# Refining a minibinder against a MarR family regulator

The target is a MarR family transcriptional regulator from Bacillota, possibly a single domain of it. Its binding site is mostly helical, with a hydrophobic surface beside a polar helix and loop.

Target sequence: MMNKYLAISKISKIRNEVIDYIECELRKRGIEGLVVSHGNILDILYENHRKLTMKEISEGIGRSKSTVTQLVDRLLKAGYVTKESNLEDKRYSYIVLTEKGLSIKTDFKEISQNVMKEFFKDFNEEEIEILLSLLDRVIYNFTR

Starting 64-residue minibinder: MTIDEFLDRSGDNGRYAKVMYKRARRRLEKNPGDPAAQAHYLLMLLTVLVEVLNSEEFRKEFFQ

Backbone model:
């Protein structure tokens, strides 16, 4: 019984430590005030010709329109995206990557490499395979 | 109850976790050696696990 709660506690702590690490890495690069959800918006923009409506962003990251509005407002103020008018219907503006928004794609890639290095630091291949196997078993238990 | 069913009942955070986990998984399947895909999958997997395992409904159903 104690072991099950310890496992849940450790998973939560691991997630928090990964998030803290990412935010620290962003600060080192002068990228402040962004959280993971901002990165998710930037990622779908990188994948979708750098231009999406608010509805497309909301659906693409699984967040409500009110949440996406707050996230996009932060990206606008920081200069990573801009609004582009829909000339046929001004109610449906596009959110478009700026050159500044494009320039930080490399930073996110480098941070991702560092996350993977830190997460598996001092693991050998056998330990990694054991960890993945055990996590697969947990996933399987919930997909019946 | 499946992971999807637990996440569907968890409001905005559950929907986010569900959508992003599926997206991250597909990205990793298409790009298994890409560190960005790997890190994104890792974070979203942890996010799903946190949402499911810490919910009171899950704990009541599976730890009684």
């Amino acid at each position: 019984m104690m072991n099950k709660y310890l496992a849940i506690s450790k998973i939560s702590k691991i997630r928090n430590e990964v998030i803290d690490y990412i935010e620290c890495e962003l600060r080192k690069r002068g990228i402040e005030g962004l959280v993971v959800s901002h990165g998710n918006i930037l990622d779908i923009l990188y994948e979708n010709h750098r231009k999406l409506t608010m509805k497309e962003i909301s659906e693409g990251i699984g967040r409500s329109k009110s949440t996406v509005t707050q996230l996009v407002d932060r990206l606008l103020k920081a200069g990573y995206v801009t609004k582009e008018s829909n000339l046929e219907d001004k109610r449906y503006s596009y959110i478009v990557l700026t050159e500044k928004g494009l320039s930080i794609k490399t930073d996110f890639k480098e941070i991702s490499q560092n996350v993977m290095k830190e997460f598996f630091k001092d693991f050998n291949e056998e330990e990694i395979e054991i960890l993945l196997s055990l996590l697969d078993r947990v996933i399987y238990n919930f997909t019946r | 109850m499946t992971i999807d069913e637990f996440l569907d009942r968890s409001g905005d955070n559950g929907r986010y976790a569900k959508v992003m986990y599926k997206r991250a998984r597909r990205r990793l399947e298409k790009n298994p050696g890409d560190p960005a895909a790997q890190a994104h999958y890792l974070l979203m997997l942890l996010t799903v696990l946190v949402e499911v395992l810490n919910s009171e409904e899950f704990r009541k159903e599976f730890f009684q």

The binder's third helix lies along the hydrophobic surface, while its second meets target N40, D43, E47 and the G62–S64 loop. All structures and binding effects described here are predicted, not measured. Each design is made from, and compared with, the best so far, called the baseline.

## 1. D12N+R27I+A39L+L45I

Predicted affinity is far lower, and the binder cannot be placed reliably. The replacements remove the charges that pair binder D12 and R27 with target R63 and D43. Leucine may also crowd the spot where binder A39 meets target S112, V115 and M116, but the causes cannot be separated.

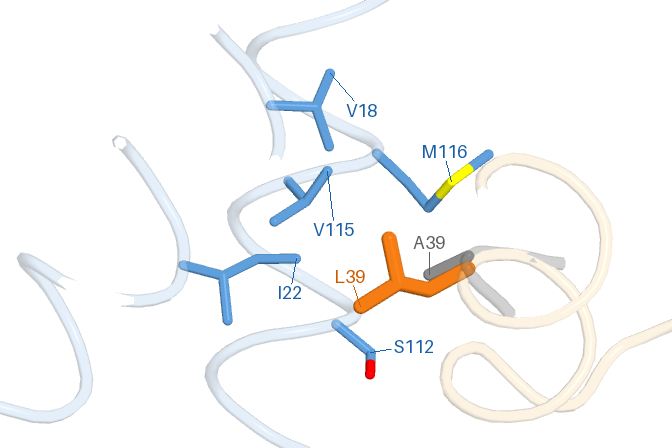
Binder A39L near target S112, V115 and M116, with the old side chain gray, the new one orange and target residues blue. Here and below, any dashes link polar atoms that lie close in one sampled model; the text counts only contacts that most of the models share.

## 2. Y21K+L42F+L45A

This design also scores far below the baseline, with no dependable bound structure. Binder Y21 only grazes the target, whereas L42 and L45 rest against target F119 and I139. Enlarging one leucine and shortening the other plausibly spoils that fit.

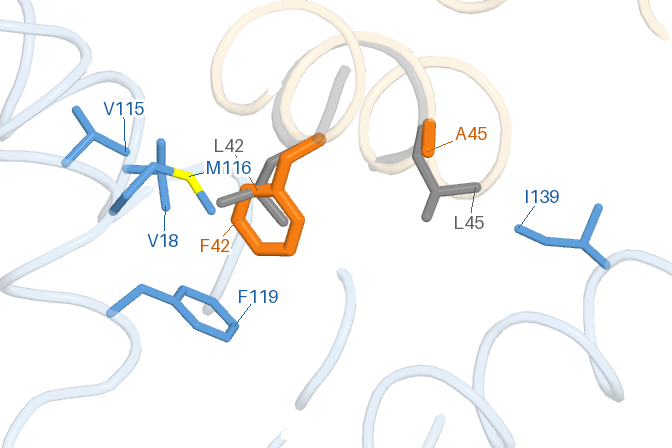
Binder L42F+L45A with target M116, F119 and I139.

## 3. I3L+D12E+L53M

The predicted effect is positive, and this becomes the baseline. The longer binder E12 gives up the salt bridge to target R63 but keeps the S64 backbone hydrogen bond and adds bonds to S64 and T67. Binder M53 reaches target I11 as well as I8, and binder L3 keeps its backbone bond to target F142. Extra reach may help, though no replacement can take sole credit.

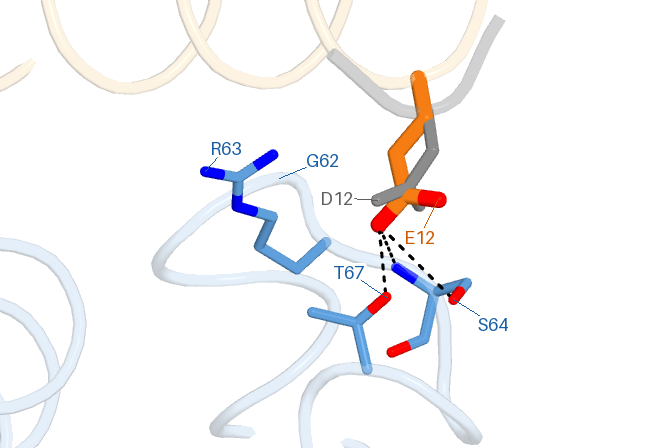
Binder D12E with target R63, S64 and T67.

## 4. Q38K+A39S+H40W+L49V

The combination is computed to be unfavorable. Polar binder S39 loses target V115 and M116, and the shorter V49 loses target V138. Binder W40 covers more surface but forfeits the hydrogen bond to target N40, while binder K38 still meets target M116. The added bulk apparently does not repay the losses.

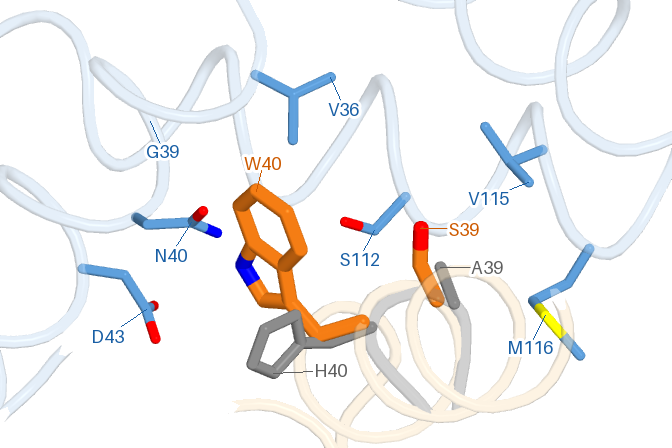
Binder A39S+H40W with target N40, D43, S112, V115 and M116.

## 5. P35V+L46G+L49F

The predicted effect is strongly negative. Glycine removes the side chain that binder L46 sets against target I14 and R15, and it tends to destabilize helices. Nearby binder L45 and V50 lose contacts too, suggesting a loosened core, although binder V35 and F49 both still touch the target.

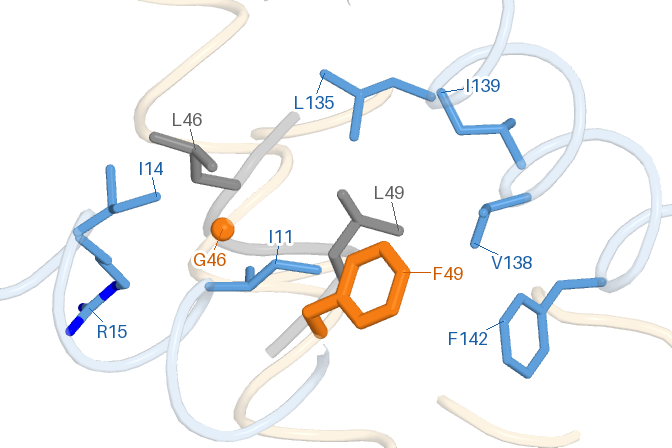
Binder L46G+L49F with target I11, I14, R15, V138 and F142.

## 6. F6L+K22E+A36V+H40Q

Predicted affinity is higher, so all four replacements carry forward. Binder V36 now leans on target K109, and binder Q40 hydrogen-bonds to target D43 instead of N40. These changes may outweigh the lost contact between binder position 6 and target F142. Binder position 22 has no lasting partner before or after.

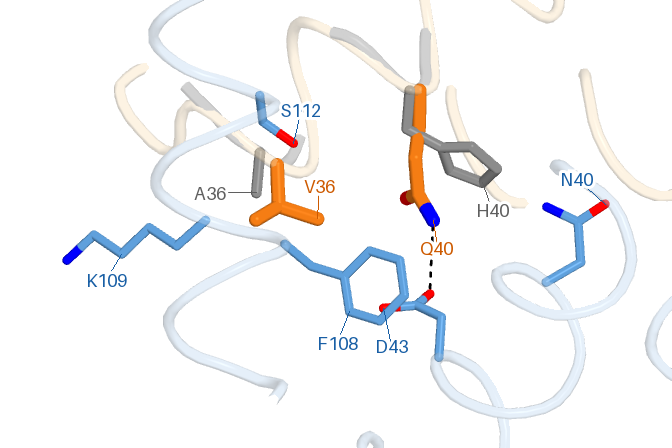
Binder A36V+H40Q with target N40, D43 and K109.

## 7. T2E+L3Q+V36F

This design scores below the baseline. Binder Q3 loses the backbone bond to target F142 and the packing against T143, and binder E2 finds no partner. The bulky binder F36 trades target K109 for D43 and F108. Either the released N-terminus or the larger ring could be responsible.

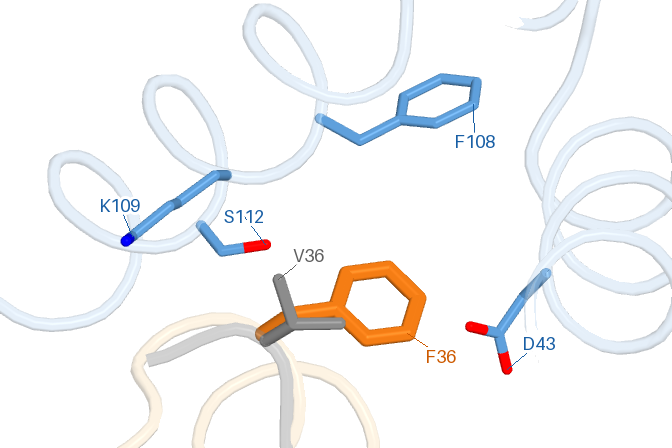
Binder V36F with target D43, F108 and K109.

## 8. S10Q+E51V+E61R

These replacements are computed to be favorable and enter the baseline. Binder R61 hydrogen-bonds to the backbone of target N141 and R144, where E61 had no stable contact. Arginine suits the exposed carbonyls at a helix end. Binder Q10 and V51 make no persistent contact, but they could contribute indirectly.

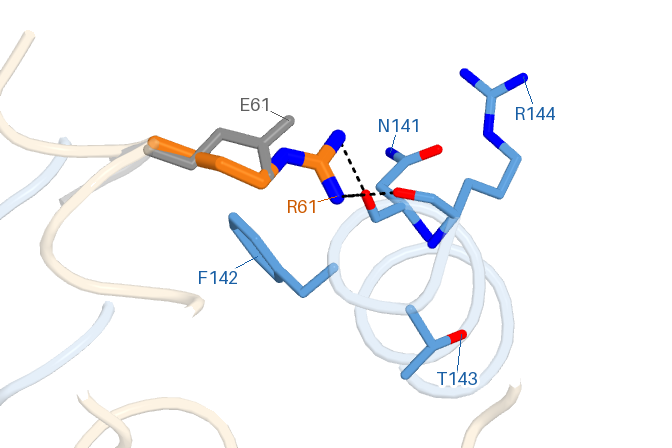
Binder E61R with target N141 and R144.

## 9. Y21D+L46F+F62W

Predicted affinity is about unchanged, and the baseline stays. Binder F46 adds target I11, F119 and L135 to its partners. Binder W62 stays on target K4 but exchanges Y5 and I8 for F142, while binder D21 is out of contact. Packing is also lost at binder E12 and V52, so gains and losses may cancel.

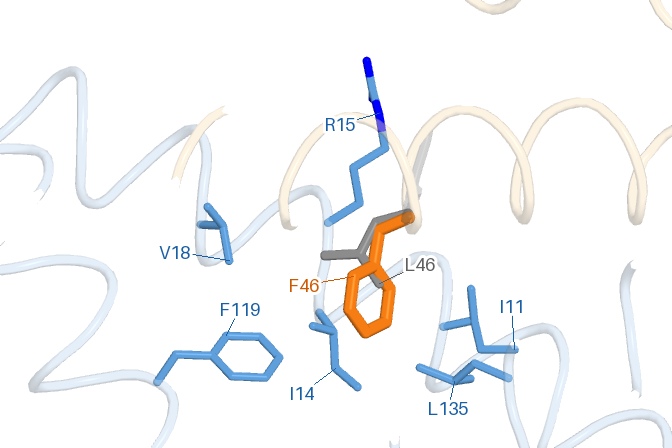
Binder L46F with target I11, I14, R15, F119 and L135.

## 10. M1I+V52R+F62Y

Here the predicted effect is negative. Binder Y62 leaves target K4, Y5 and I8 for F142, perhaps because its hydroxyl suits the original patch poorly. Binder R52 still touches target F142 but brings a charge to that nonpolar ring. Binder position 1 remains peripheral.

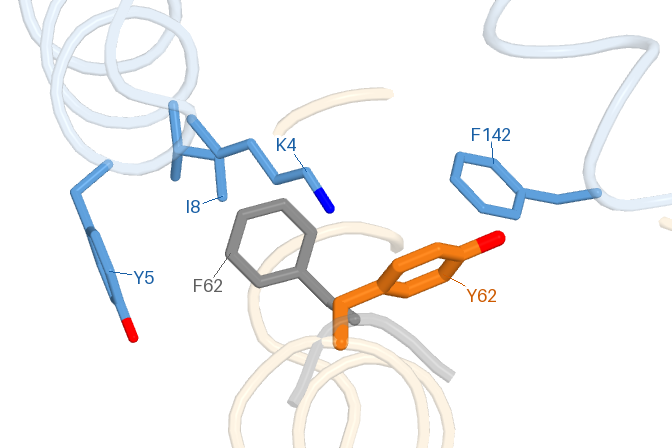
Binder F62Y with target K4, Y5, I8 and F142.

## 11. Y16R+V19A+L49I

Predicted affinity is much lower. Binder R16 loses tyrosine's hydrogen bonds to target N40 and G62 and sits near target R15 and R63, where like charges probably repel. Binder A19 hardly reaches target I61 and G62, and binder I49 loses target V138, which may add to the cost.

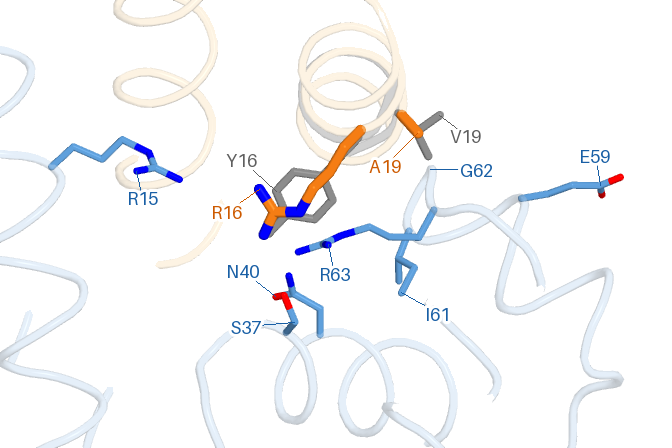
Binder Y16R+V19A with target R15, N40, I61, G62 and R63.

## 12. E12D+R15I+V19N+F62E

The design is computed to be unfavorable. Binder D12 regains the salt bridge to target R63 at the expense of side-chain bonds to S64 and T67, and binder I15 stays on target G62. Binder N19 swaps packing against target I61 for a bond to the E59 backbone. Binder E62 pairs with target K4 but abandons Y5 and I8. The new polar links may be poor substitutes for hydrophobic packing.

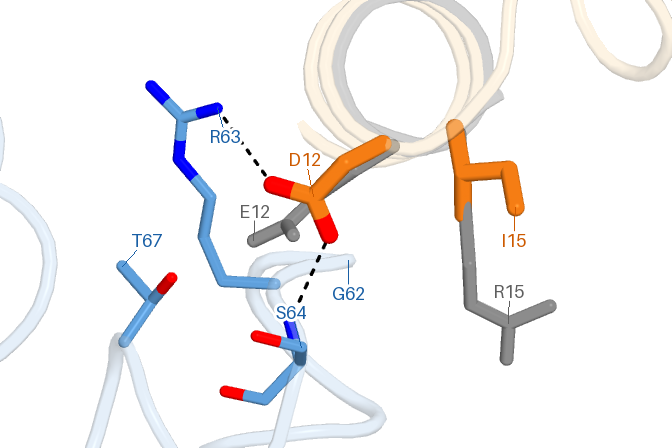
Binder E12D+R15I with target G62, R63, S64 and T67.

## 13. L3D+M20W+V50N+F58Y

This set scores far below the baseline, which the contacts alone do not explain. Binder W20 adds target D43 and I44, binder N50 bonds to target S12, and binder Y58 keeps its partners. Binder D3 does lose target I139, and binder R61 its bond to target N141. Crowding or burial of polar groups may contribute.

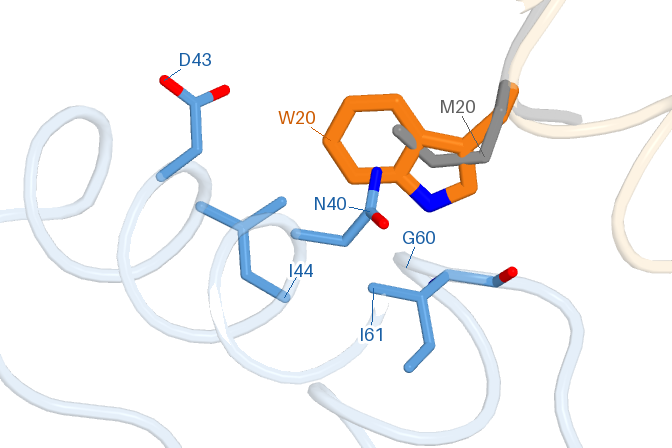
Binder M20W with target N40, D43, I44 and I61.

## 14. E12D+R27K+R61E

The predicted effect is roughly neutral, leaving the baseline in place. Binder D12 again trades hydrogen bonds for the salt bridge to target R63, and binder K27 preserves the bridges to target D43 and E47. Binder E61 loses arginine's backbone bonds, which cautions against crediting them alone for design 8.

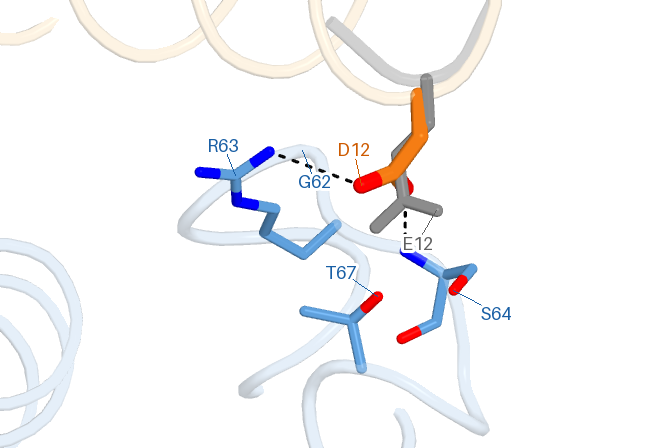
Binder E12D with target R63, S64 and T67.

## 15. L42Y+L45W+F62M

Predicted affinity is lower. Binder Y42 shifts from target F119 toward F120 and L132, and binder W45 loses target I139 while bonding to D136. Binder M62 retains only target K4. As in design 2, the two leucines may simply fit this surface better.

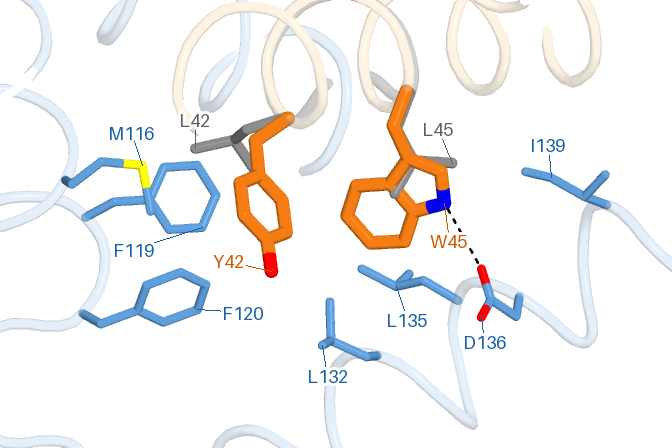
Binder L42Y+L45W with target F119, F120, L132, D136 and I139.

## 16. L6A+M20Q+F62H

The result scores below the baseline. Binder Q20 gains hydrogen bonds to target N40 and the I61 backbone, but these may not repay the cost of shedding water. Binder H62 merely brushes target K4, losing phenylalanine's packing. Binder position 6 has little contact to lose.

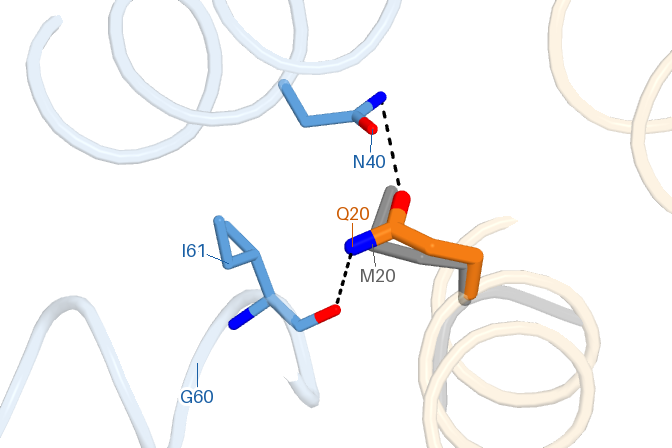
Binder M20Q with target N40 and I61.

## 17. M1Y+E12F+P35S

The predicted effect is negative. Binder F12 lies against target R63 and S64, but its ring cannot make glutamate's hydrogen bonds. Binder S35 keeps target Q113 while losing K109 and S112, and binder Y1 stays marginal. The losses at positions 12 and 35 could both matter.

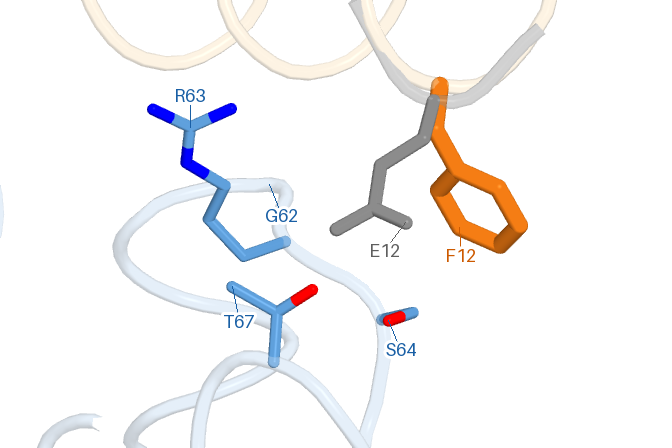
Binder E12F with target R63, S64 and T67.

## What this target wants

Design 8 is the best overall, with predicted affinity far higher than at the start. It carries I3L+F6L+S10Q+D12E+K22E+A36V+H40Q+E51V+L53M+E61R.

Final sequence: MTLDELLDRQGENGRYAKVMYERARRRLEKNPGDPVAQAQYLLMLLTVLVVVMNSEEFRKRFFQ

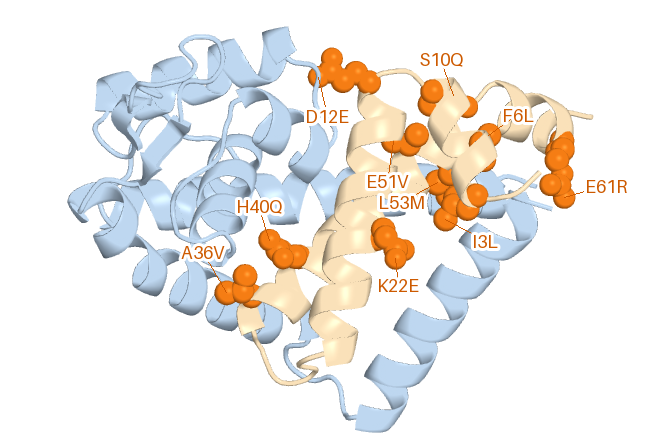
The final complex, with the target pale blue, the binder pale orange and side chains that differ from the start as orange spheres.

Because replacements always come in groups, preferences at single positions are inferences. The predictions favor a hydrophobic face on the binder's third helix: small A39, leucines at 42, 45 and 49, leucine or phenylalanine at 46, and V50 and M53. At binder position 62 they favor a large hydrophobic ring near the target's N-terminus, with phenylalanine retained and tryptophan apparently tolerated.

On the polar side, they favor an acid at binder position 12 for the target's loop, and positive residues at binder 23 and 27 opposite target D43 and E47, with binder Q40 also bonding to D43. Binder Y16, V19 and M20 cover the surface around target N40, I61 and G62.

The predictions disfavor a positive charge at binder position 16, shrinking the core leucines, and exchanging fitted hydrophobic side chains for polar ones. Added bulk or an extra hydrogen bond does not by itself promise higher predicted affinity.